Antibody Fv mutations against a cyanobacterial DUF4332 domain-containing protein

Target sequence: MHYKPTPHRTNQPQRKGSAPARLKSANWLLSQLPGLSEPDQAKLRSLNITTTHQLLKTAWTATAREALATQLNLHLQHVQKWVALADLARVPSVGCQYNGLLLHAGVATVERLAQLQAGQLHRQILKLQVTMMQRPDLCPNAGEIAHWIQQAKLLVVYERQP

Starting Fv, numbered sequentially along each chain: VH: EVQLVESGGGLVQPGGSLRLSCAASGYTISEYGMNWVRQAPGKGLEWVGMILPSANYLRYNQKFKDRFTISVDKSKNTLYLQMNSLRAEDTAVYYCARESKRGYLAYLAYWGQGTLVTVSS VL: DIQMTQSPSSLSASVGDRVTITCRASKTIFFGLAWYQQKPGKAPKLLIYSISNLASGVPSRFSGSGSGTDFTLTISSLQPEDFATYYCQQGLLFPLTFGQGTKVEIK

Predicted structure:
């Protein structure tokens, strides 16, 4: 399977309860990812990697991530984290707003997000937020999380089509 | 444009009370986490507490929980800090600050210019 | 409570120097780190959020890095307007806590 980039996040899903519409994968500047420093962005830029779609295209496989880390003299674990954040940000309702929260909750790929039950993920995130942040008002509600999962499912279905 | 303007600071005796105001403009105060942060002369920043008015959600630095009260008047778009039983160590510039809407973490994106509270005999 | 420890407490530097300030959290704070700049007589200004994201209008000579408990603010080429006090802050857990500050002075 292969990665198919889509336009910037101005596209929205069209209808609820109808047959699934094709969802555009969101694309972000690397400067918008949490935890990706400007010096590391400069290294990626030297290989013409400035967006999340370009990063994913270059480093989609484990072997490609290892190669990128070696080529730029980067720690592999940092590259793996950036790829996970870039992948999750493809879900328009997650974006760079919630990709870090999902990673903190142990969800590292759109494929994994697509497999989860909304209620279970919501309880896990609420527990994390209450235990660590004591800000339950900052927890995404169950409807938002269901929307993340539905959009993740649409992205997985699109990627499997010829 | 977002603006925050504190007022109500001044000289007060130990044991006294004072109410600080923070007038917000350019946005609706009830939609954002609003914070008070203080800075004693020559010292660093210390978080006092916050309110999210839309959820009636309040949190205080436990150091102040029995003496300071945070509230909002939505009709005036104004945040308040009521300070009671003031002590010399409460002498500081008091800032109000608004959180950003960037996800699940608390960052203070907008700050007022502060109001000085001096507690001395 | 999460303690934030900055190093150094002060430094002297010249225009054009590379300046590095470190911040250590007493517990893992994940992406919950921000940096603020404060000039004398002024309110703090948000520079960086989520470890590395530049706030609106902040020059690219500022960068943030780190993970877990260890974080760094770097100014790649110090400018005259950068002489100020810098604070780190964790935004993961209440109470919100700040480092004690690092004063950057003209040599």
């Amino acid at each position: 399977m292969h990665y198919k980039p889509t336009p910037h996040r101005t596209n929205q899903p069209q209808r609820k309860g109808s047959a699934p519409a094709r969802l555009k994968s969101a694309n972000w500047l690397l400067s918008q990812l949490p935890g990706l420093s400007e010096p590391d962005q400069a290294k990626l830029r030297s290989l013409n990697i400035t967006t999340t779609h370009q990063l994913l295209k270059t480093a989609w496989t484990a072997t490609a991530r290892e190669a990128l880390a070696t080529q730029l003299n980067l720690h592999l674990q940092h590259v793996q984290k950036w790829v996970a954040l870039a992948d999750l940000a493809r879900v328009p309702s997650v974006g760079c707003q919630y990709n870090g929260l999902l990673l903190h909750a142990g969800v590292a790929t759109v494929e994994r997000l697509a497999q989860l039950q909304a209620g279970q993920l919501h309880r896990q995130i609420l527990k994390l937020q209450v235990t660590m942040m004591q800000r339950p008002d900052l927890c995404p509600n169950a409807g938002e999380i269901a929307h993340w999962i539905q959009q993740a499912k649409l992205l997985v279905v699109y990627e499997r089509q010829p | 444009e977002v603006q925050l303007v504190e007022s109500g600071g001044g000289l007060v005796q130990p044991g006294g009370s004072l109410r600080l105001s923070c007038a917000a403009s350019g946005y609706t105060i009830s939609e954002y986490g609003m914070n008070w942060v203080r800075q004693a002369p020559g010292k660093g920043l210390e978080w006092v507490g916050m309110i999210l008015p839309s959820a009636n959600y309040l949190r205080y630095n436990q150091k102040f929980k029995d003496r300071f009260t945070i509230s909002v008047d939505k009709s005036k778009n104004t945040l308040y800090l009521q300070m009671n039983s003031l002590r010399a160590e409460d002498t500081a510039v008091y800032y109000c600050a608004r959180e950003s809407k960037r996800g699940y973490l608390a960052y203070l994106a907008y700050w007022g210019q502060g109001t000085l509270v001096t507690v001395s005999s | 409570d999460i303690q934030m420890t900055q190093s150094p407490s002060s430094l002297s530097a010249s225009v054009g120097d590379r300046v590095t300030i470190t911040c250590r959290a007493s517990k893992t704070i994940f992406f919950g780190l921000a940096w603020y700049q404060q000039k004398p007589g002024k309110a703090p200004k948000l520079l960086i959020y989520s470890i590395s994201n530049l706030a609106s209008g902040v020059p690219s000579r500022f960068s943030g890095s780190g993970s877990g408990t260890d974080f760094t603010l770097t100014i790649s080429s110090l400018q005259p307007e950068d002489f100020a006090t810098y604070y780190c802050q964790q935004g993961l857990l209440f109470p919100l806590t700040f480092g004690q500050g690092t004063k950057v002075e003209i040599k």

All structures and binding outcomes here were computed, and none was checked by experiment.

Candidate 1. Light N53D looked like a large step backward in predicted binding. In CDR-L2, light Asn53 had hydrogen-bonded to the backbone of target Ser31 and Leu33, whereas the mutant had no reliable pose. Aspartate cannot donate those bonds, and its charge was probably unwelcome beside backbone carbonyls.

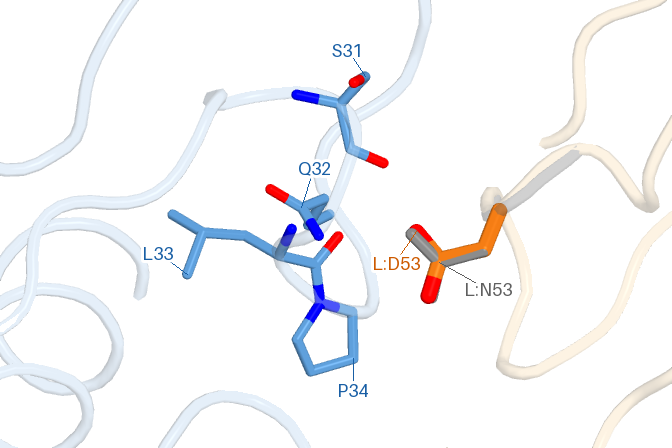
Light N53D overlaid on the earlier pose near target Ser31 to Pro34, with the old side chain gray, the new one orange and target residues blue. Dashes in these pictures mark polar contacts in a single prediction; the description keeps to bonds found in a majority of the models.

Candidate 2. The prediction for heavy Y104V was a large loss in affinity. Heavy Tyr104 in CDR-H3 had rested against target Gly100, Leu101 and Met133. With valine, likely too short to cover that patch, the binder could not be placed with confidence.

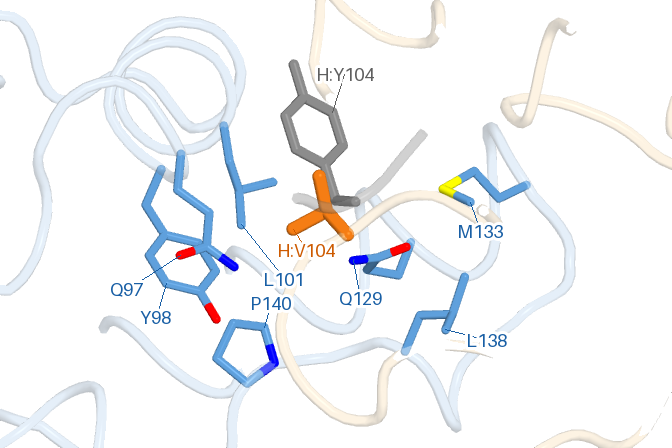
Heavy Y104V with target residues including Leu101, Gln129 and Met133.

Candidate 3. Swapping in heavy Y104I left a much weaker predicted binder, again without a dependable pose. A somewhat longer aliphatic side chain did not replace the tyrosine, suggesting that the patch needed the reach or flat face of its ring.

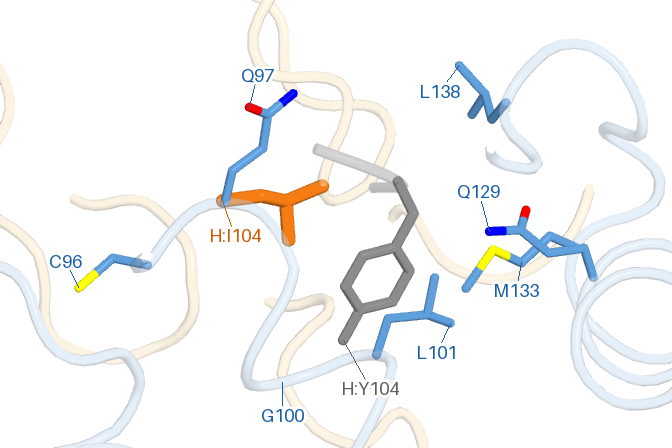
Heavy Y104I overlaid on the earlier pose near target Gly100, Leu101 and Met133.

Candidate 4. Against the target, heavy G33A made for a far better binder in the model and became the best design so far. Heavy Gly33 in CDR-H1 had made no consistent contact, and alanine only grazed target Arg135. Heavy Arg102 gained packing on target Gln97, while heavy Tyr57 lost it on target Arg135. These changes hardly explained the gain; the methyl group may have steadied the loop.

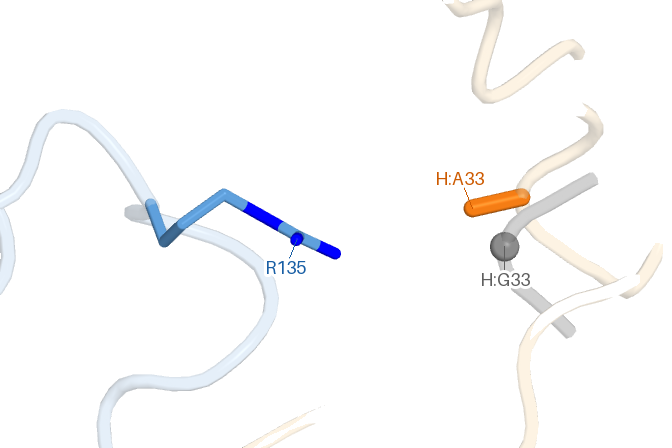
Heavy G33A beside target Arg135.

Candidate 5. Heavy L52N/heavy R102G/light L93S was expected to improve binding, and all three mutations were carried forward. In CDR-H2, heavy Asn52 kept the leucine's packing on target Asp137 and added a hydrogen bond, a natural match for a carboxylate. Heavy Ala55 and Tyr57 also gained contact with that aspartate. Heavy Gly102 gave up the arginine's bond to the target Gln32 backbone and only brushed target Gln97 and Tyr98. In CDR-L3, light Ser93 lay against target Met133, as leucine had. No single mutation could be credited.

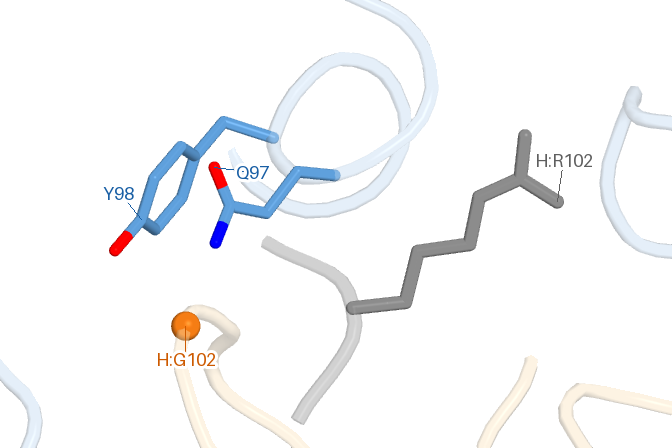
Heavy R102G near target Gln97 and Tyr98, with the old binder overlaid on the new pose.

Candidate 6. Light F94L, in CDR-L3, strengthened predicted binding and was kept. Like phenylalanine, leucine packed against target Gln134 and Arg135, and its backbone bonded to the glutamine. It also added a main-chain hydrogen bond with target Met133, perhaps because the smaller side chain let the loop settle closer.

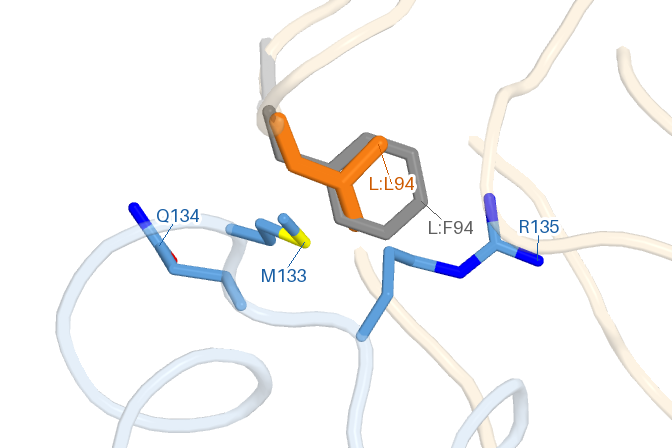
Light F94L with target Met133, Gln134 and Arg135.

Candidate 7. Light F31L looked like a wash in the model and was not kept. Light Phe31 in CDR-L1 had contacted target Pro34, Lys81, Leu85, Gly100 and Leu103. Leucine retained only the proline, while light Leu92 picked up target His104. A smaller hydrophobic residue apparently sufficed.

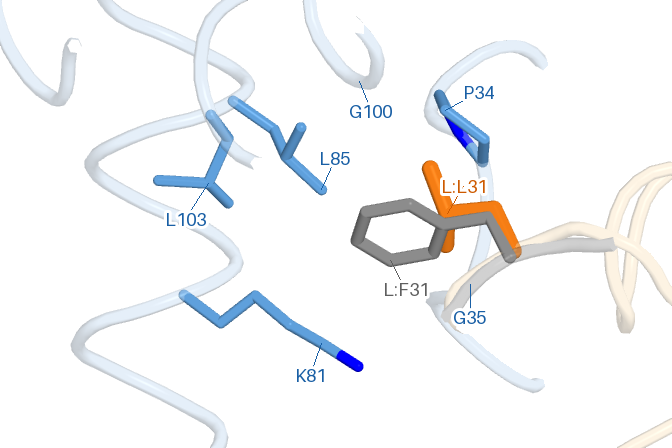
Light F31L with target Pro34, Lys81, Leu85, Gly100 and Leu103.

Candidate 8. For light F31Q, the prediction was a loss in affinity. Glutamine kept only target Pro34 among the ring's partners and bonded to the backbone of target Cys96 and Gly100. The pose shifted, and light Ser50 lost its hold on target Pro34 and Gly35. The new polar bonds seemed a poor trade for hydrophobic packing.

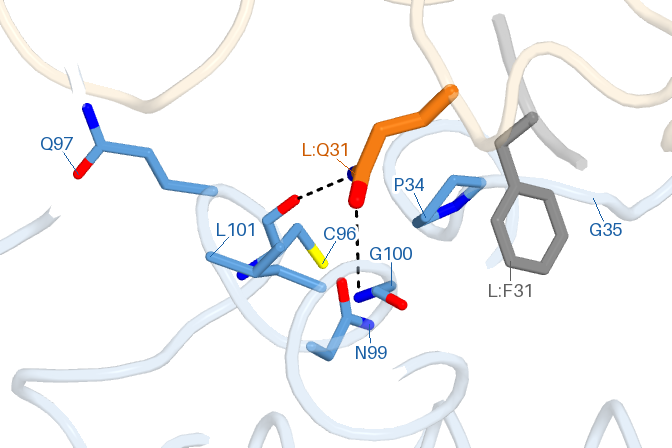
Light F31Q with target Pro34, Gly35, Cys96 and Gly100.

Candidate 9. Swapping in light N53L left predicted binding about equal, so asparagine stayed. Its hydrogen bond, by then to the target Gln32 backbone, gave way to leucine packing on target Gln32 and Pro34. The bond thus appeared replaceable, pointing to charge as the likelier problem with the earlier aspartate.

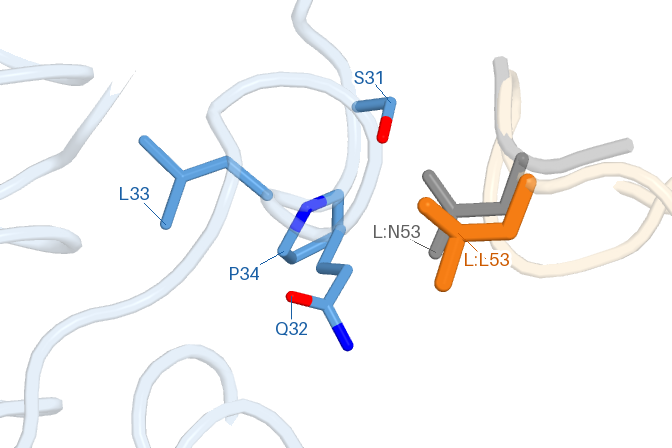
Light N53L beside target Ser31 to Pro34.

Candidate 10. Against the target, heavy G102R made for an essentially unchanged binder in the model, and glycine was retained. The restored arginine leaned on target Gln97, which glycine had only skimmed. This suggested that the gain in candidate 5 owed more to its other two mutations.

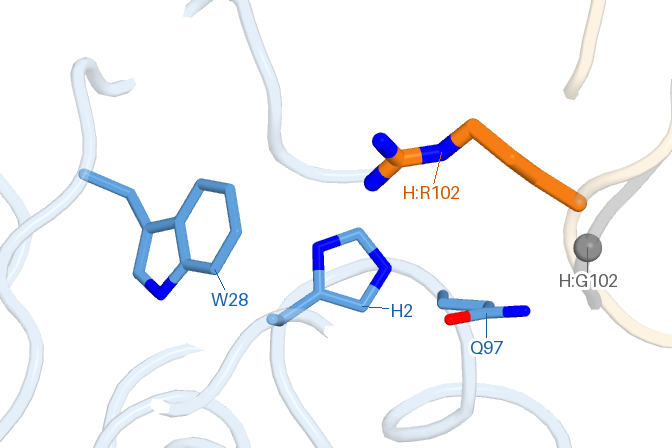
Heavy G102R with target His2, Trp28 and Gln97.

Candidate 11. Heavy Y57K/heavy Y104H/light S50I was expected to weaken binding sharply. Heavy Lys57 lost the tyrosine's bond to the target Gln134 backbone and scarcely reached target Pro136 and Asp137. Heavy His104 still packed on target Leu101 but lost the bond to its backbone and the contact with target Gly100. Light Ile50 lacked the serine's main-chain bond with target Gly35 and only grazed target Pro34. Three sites loosened together, so the blame could not be apportioned.

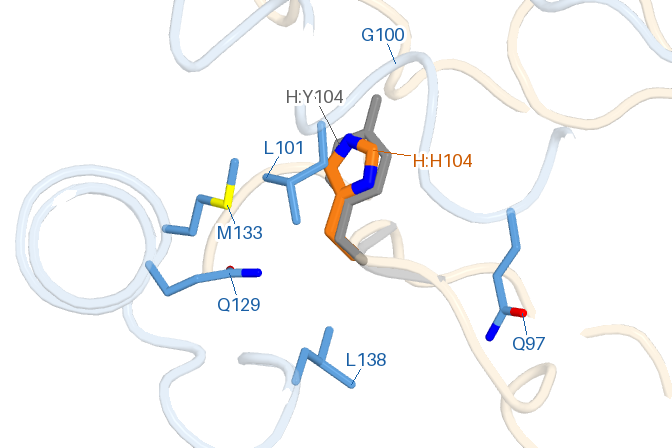
Heavy Y104H with target residues including Gly100, Leu101 and Met133.

Candidate 12. Heavy E99Y/G103L/Y104E, all in CDR-H3, greatly weakened predicted binding and left no trustworthy pose. Heavy Glu99 had formed a salt bridge with target Arg135, which tyrosine could not, and the backbone of heavy Gly103 had bonded to target Tyr98. Replacing heavy Tyr104 also introduced a charge where a ring had covered target Leu101. Any of these could have contributed.

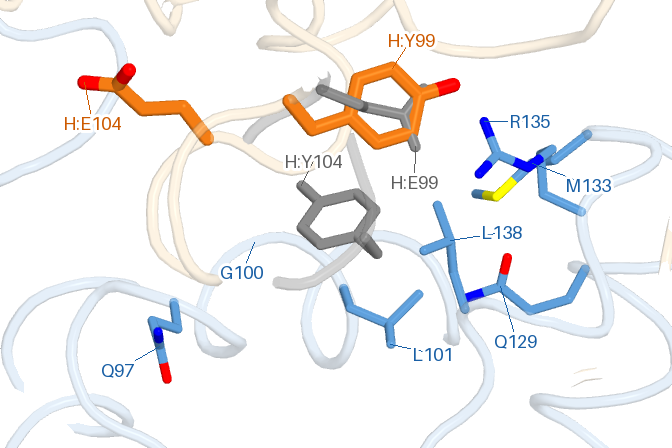
Heavy Y104E and E99Y overlaid on the earlier pose near target Gly100, Leu101 and Arg135.

Candidate 13. Heavy A33W looked like a major step backward in predicted binding. Where alanine had just brushed target Arg135, tryptophan packed against target Asp137 and hydrogen-bonded to it. Heavy Asn52 and Ala55 lost their contacts with that aspartate, so the bulky ring probably crowded out better-fitting partners.

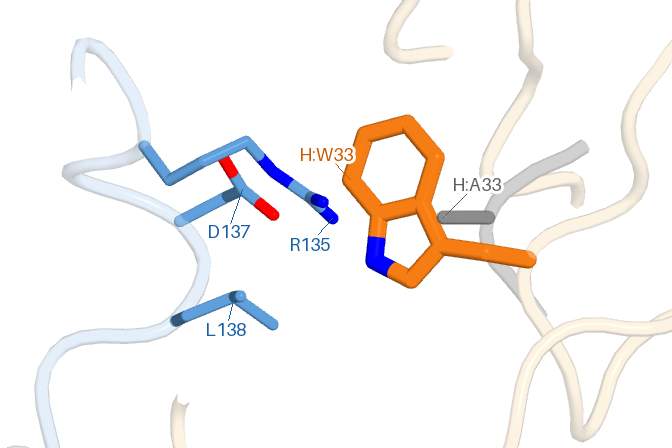
Heavy A33W with target Arg135, Asp137 and Leu138.

Candidate 14. The prediction for light F31N was a large loss in affinity. Asparagine kept only target Pro34, and light Ser50 and Ser52 both lost their hydrogen bonds with target Gly35. Leucine had kept the same lone contact without penalty, so polarity, more than size, was the likely cause.

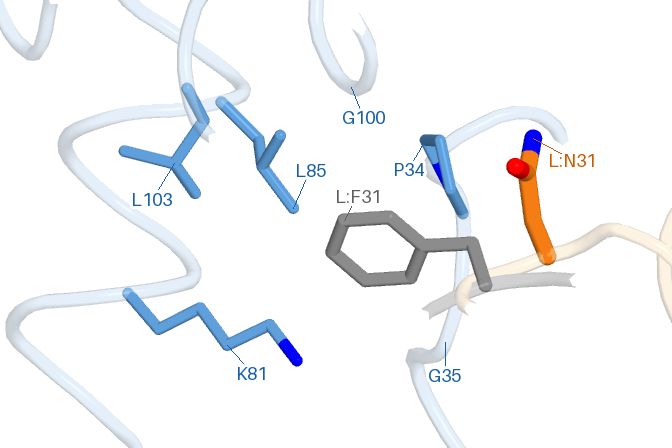
Light F31N with target Pro34, Gly35, Lys81, Leu85 and Leu103.

Candidate 15. Swapping in light S93T left an equally good predicted binder, and serine stayed. Threonine preserved the packing on target Met133 and added hydrogen bonds to the backbone of target Met132 and Met133. Those bonds may merely have replaced bonds to water.

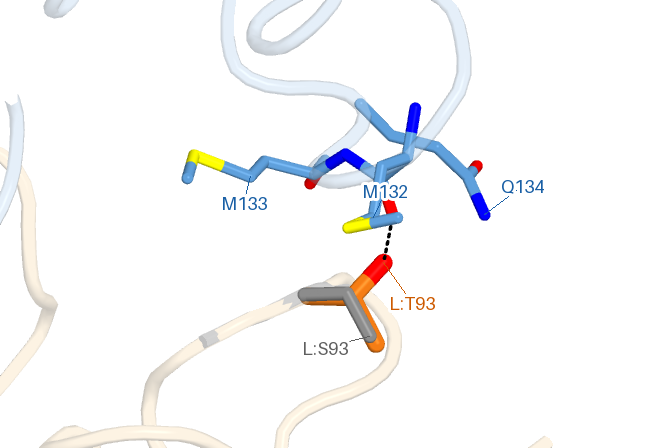
Light S93T with target Met132, Met133 and Gln134.

The best design overall was candidate 6, carrying heavy G33A/L52N/R102G and light L93S/F94L. It had a confidently modelled interface and was predicted to bind far better than the starting Fv.

Final sequence: VH: EVQLVESGGGLVQPGGSLRLSCAASGYTISEYAMNWVRQAPGKGLEWVGMINPSANYLRYNQKFKDRFTISVDKSKNTLYLQMNSLRAEDTAVYYCARESKGGYLAYLAYWGQGTLVTVSS VL: DIQMTQSPSSLSASVGDRVTITCRASKTIFFGLAWYQQKPGKAPKLLIYSISNLASGVPSRFSGSGSGTDFTLTISSLQPEDFATYYCQQGLSLPLTFGQGTKVEIK

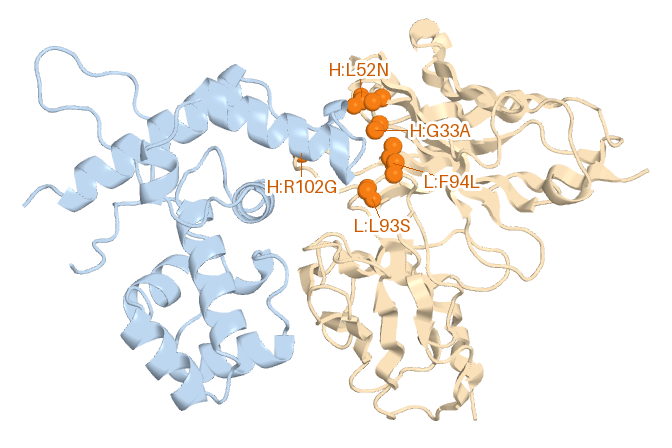
The final complex, with the target pale blue, the binder pale orange and side chains that differ from the start as orange spheres.

The predictions favored hydrophobic cover for the target surface around Pro34, Gly100 and Leu101: tyrosine at heavy 104, and phenylalanine or leucine at light 31. Along target Met133 to Asp137, they favored a small alanine at heavy 33 and leucine at light 94. The best design also held that stretch through heavy Asn52, Tyr57 and Glu99, and target Gly35 through light Ser50 and Ser52, though none of these was mutated alone. There was latitude at heavy 102 (glycine or arginine), light 93 (serine or threonine) and light 53 (asparagine or leucine). The predictions argued against valine or isoleucine at heavy 104, amide side chains at light 31, aspartate at light 53 and a bulky ring at heavy 33.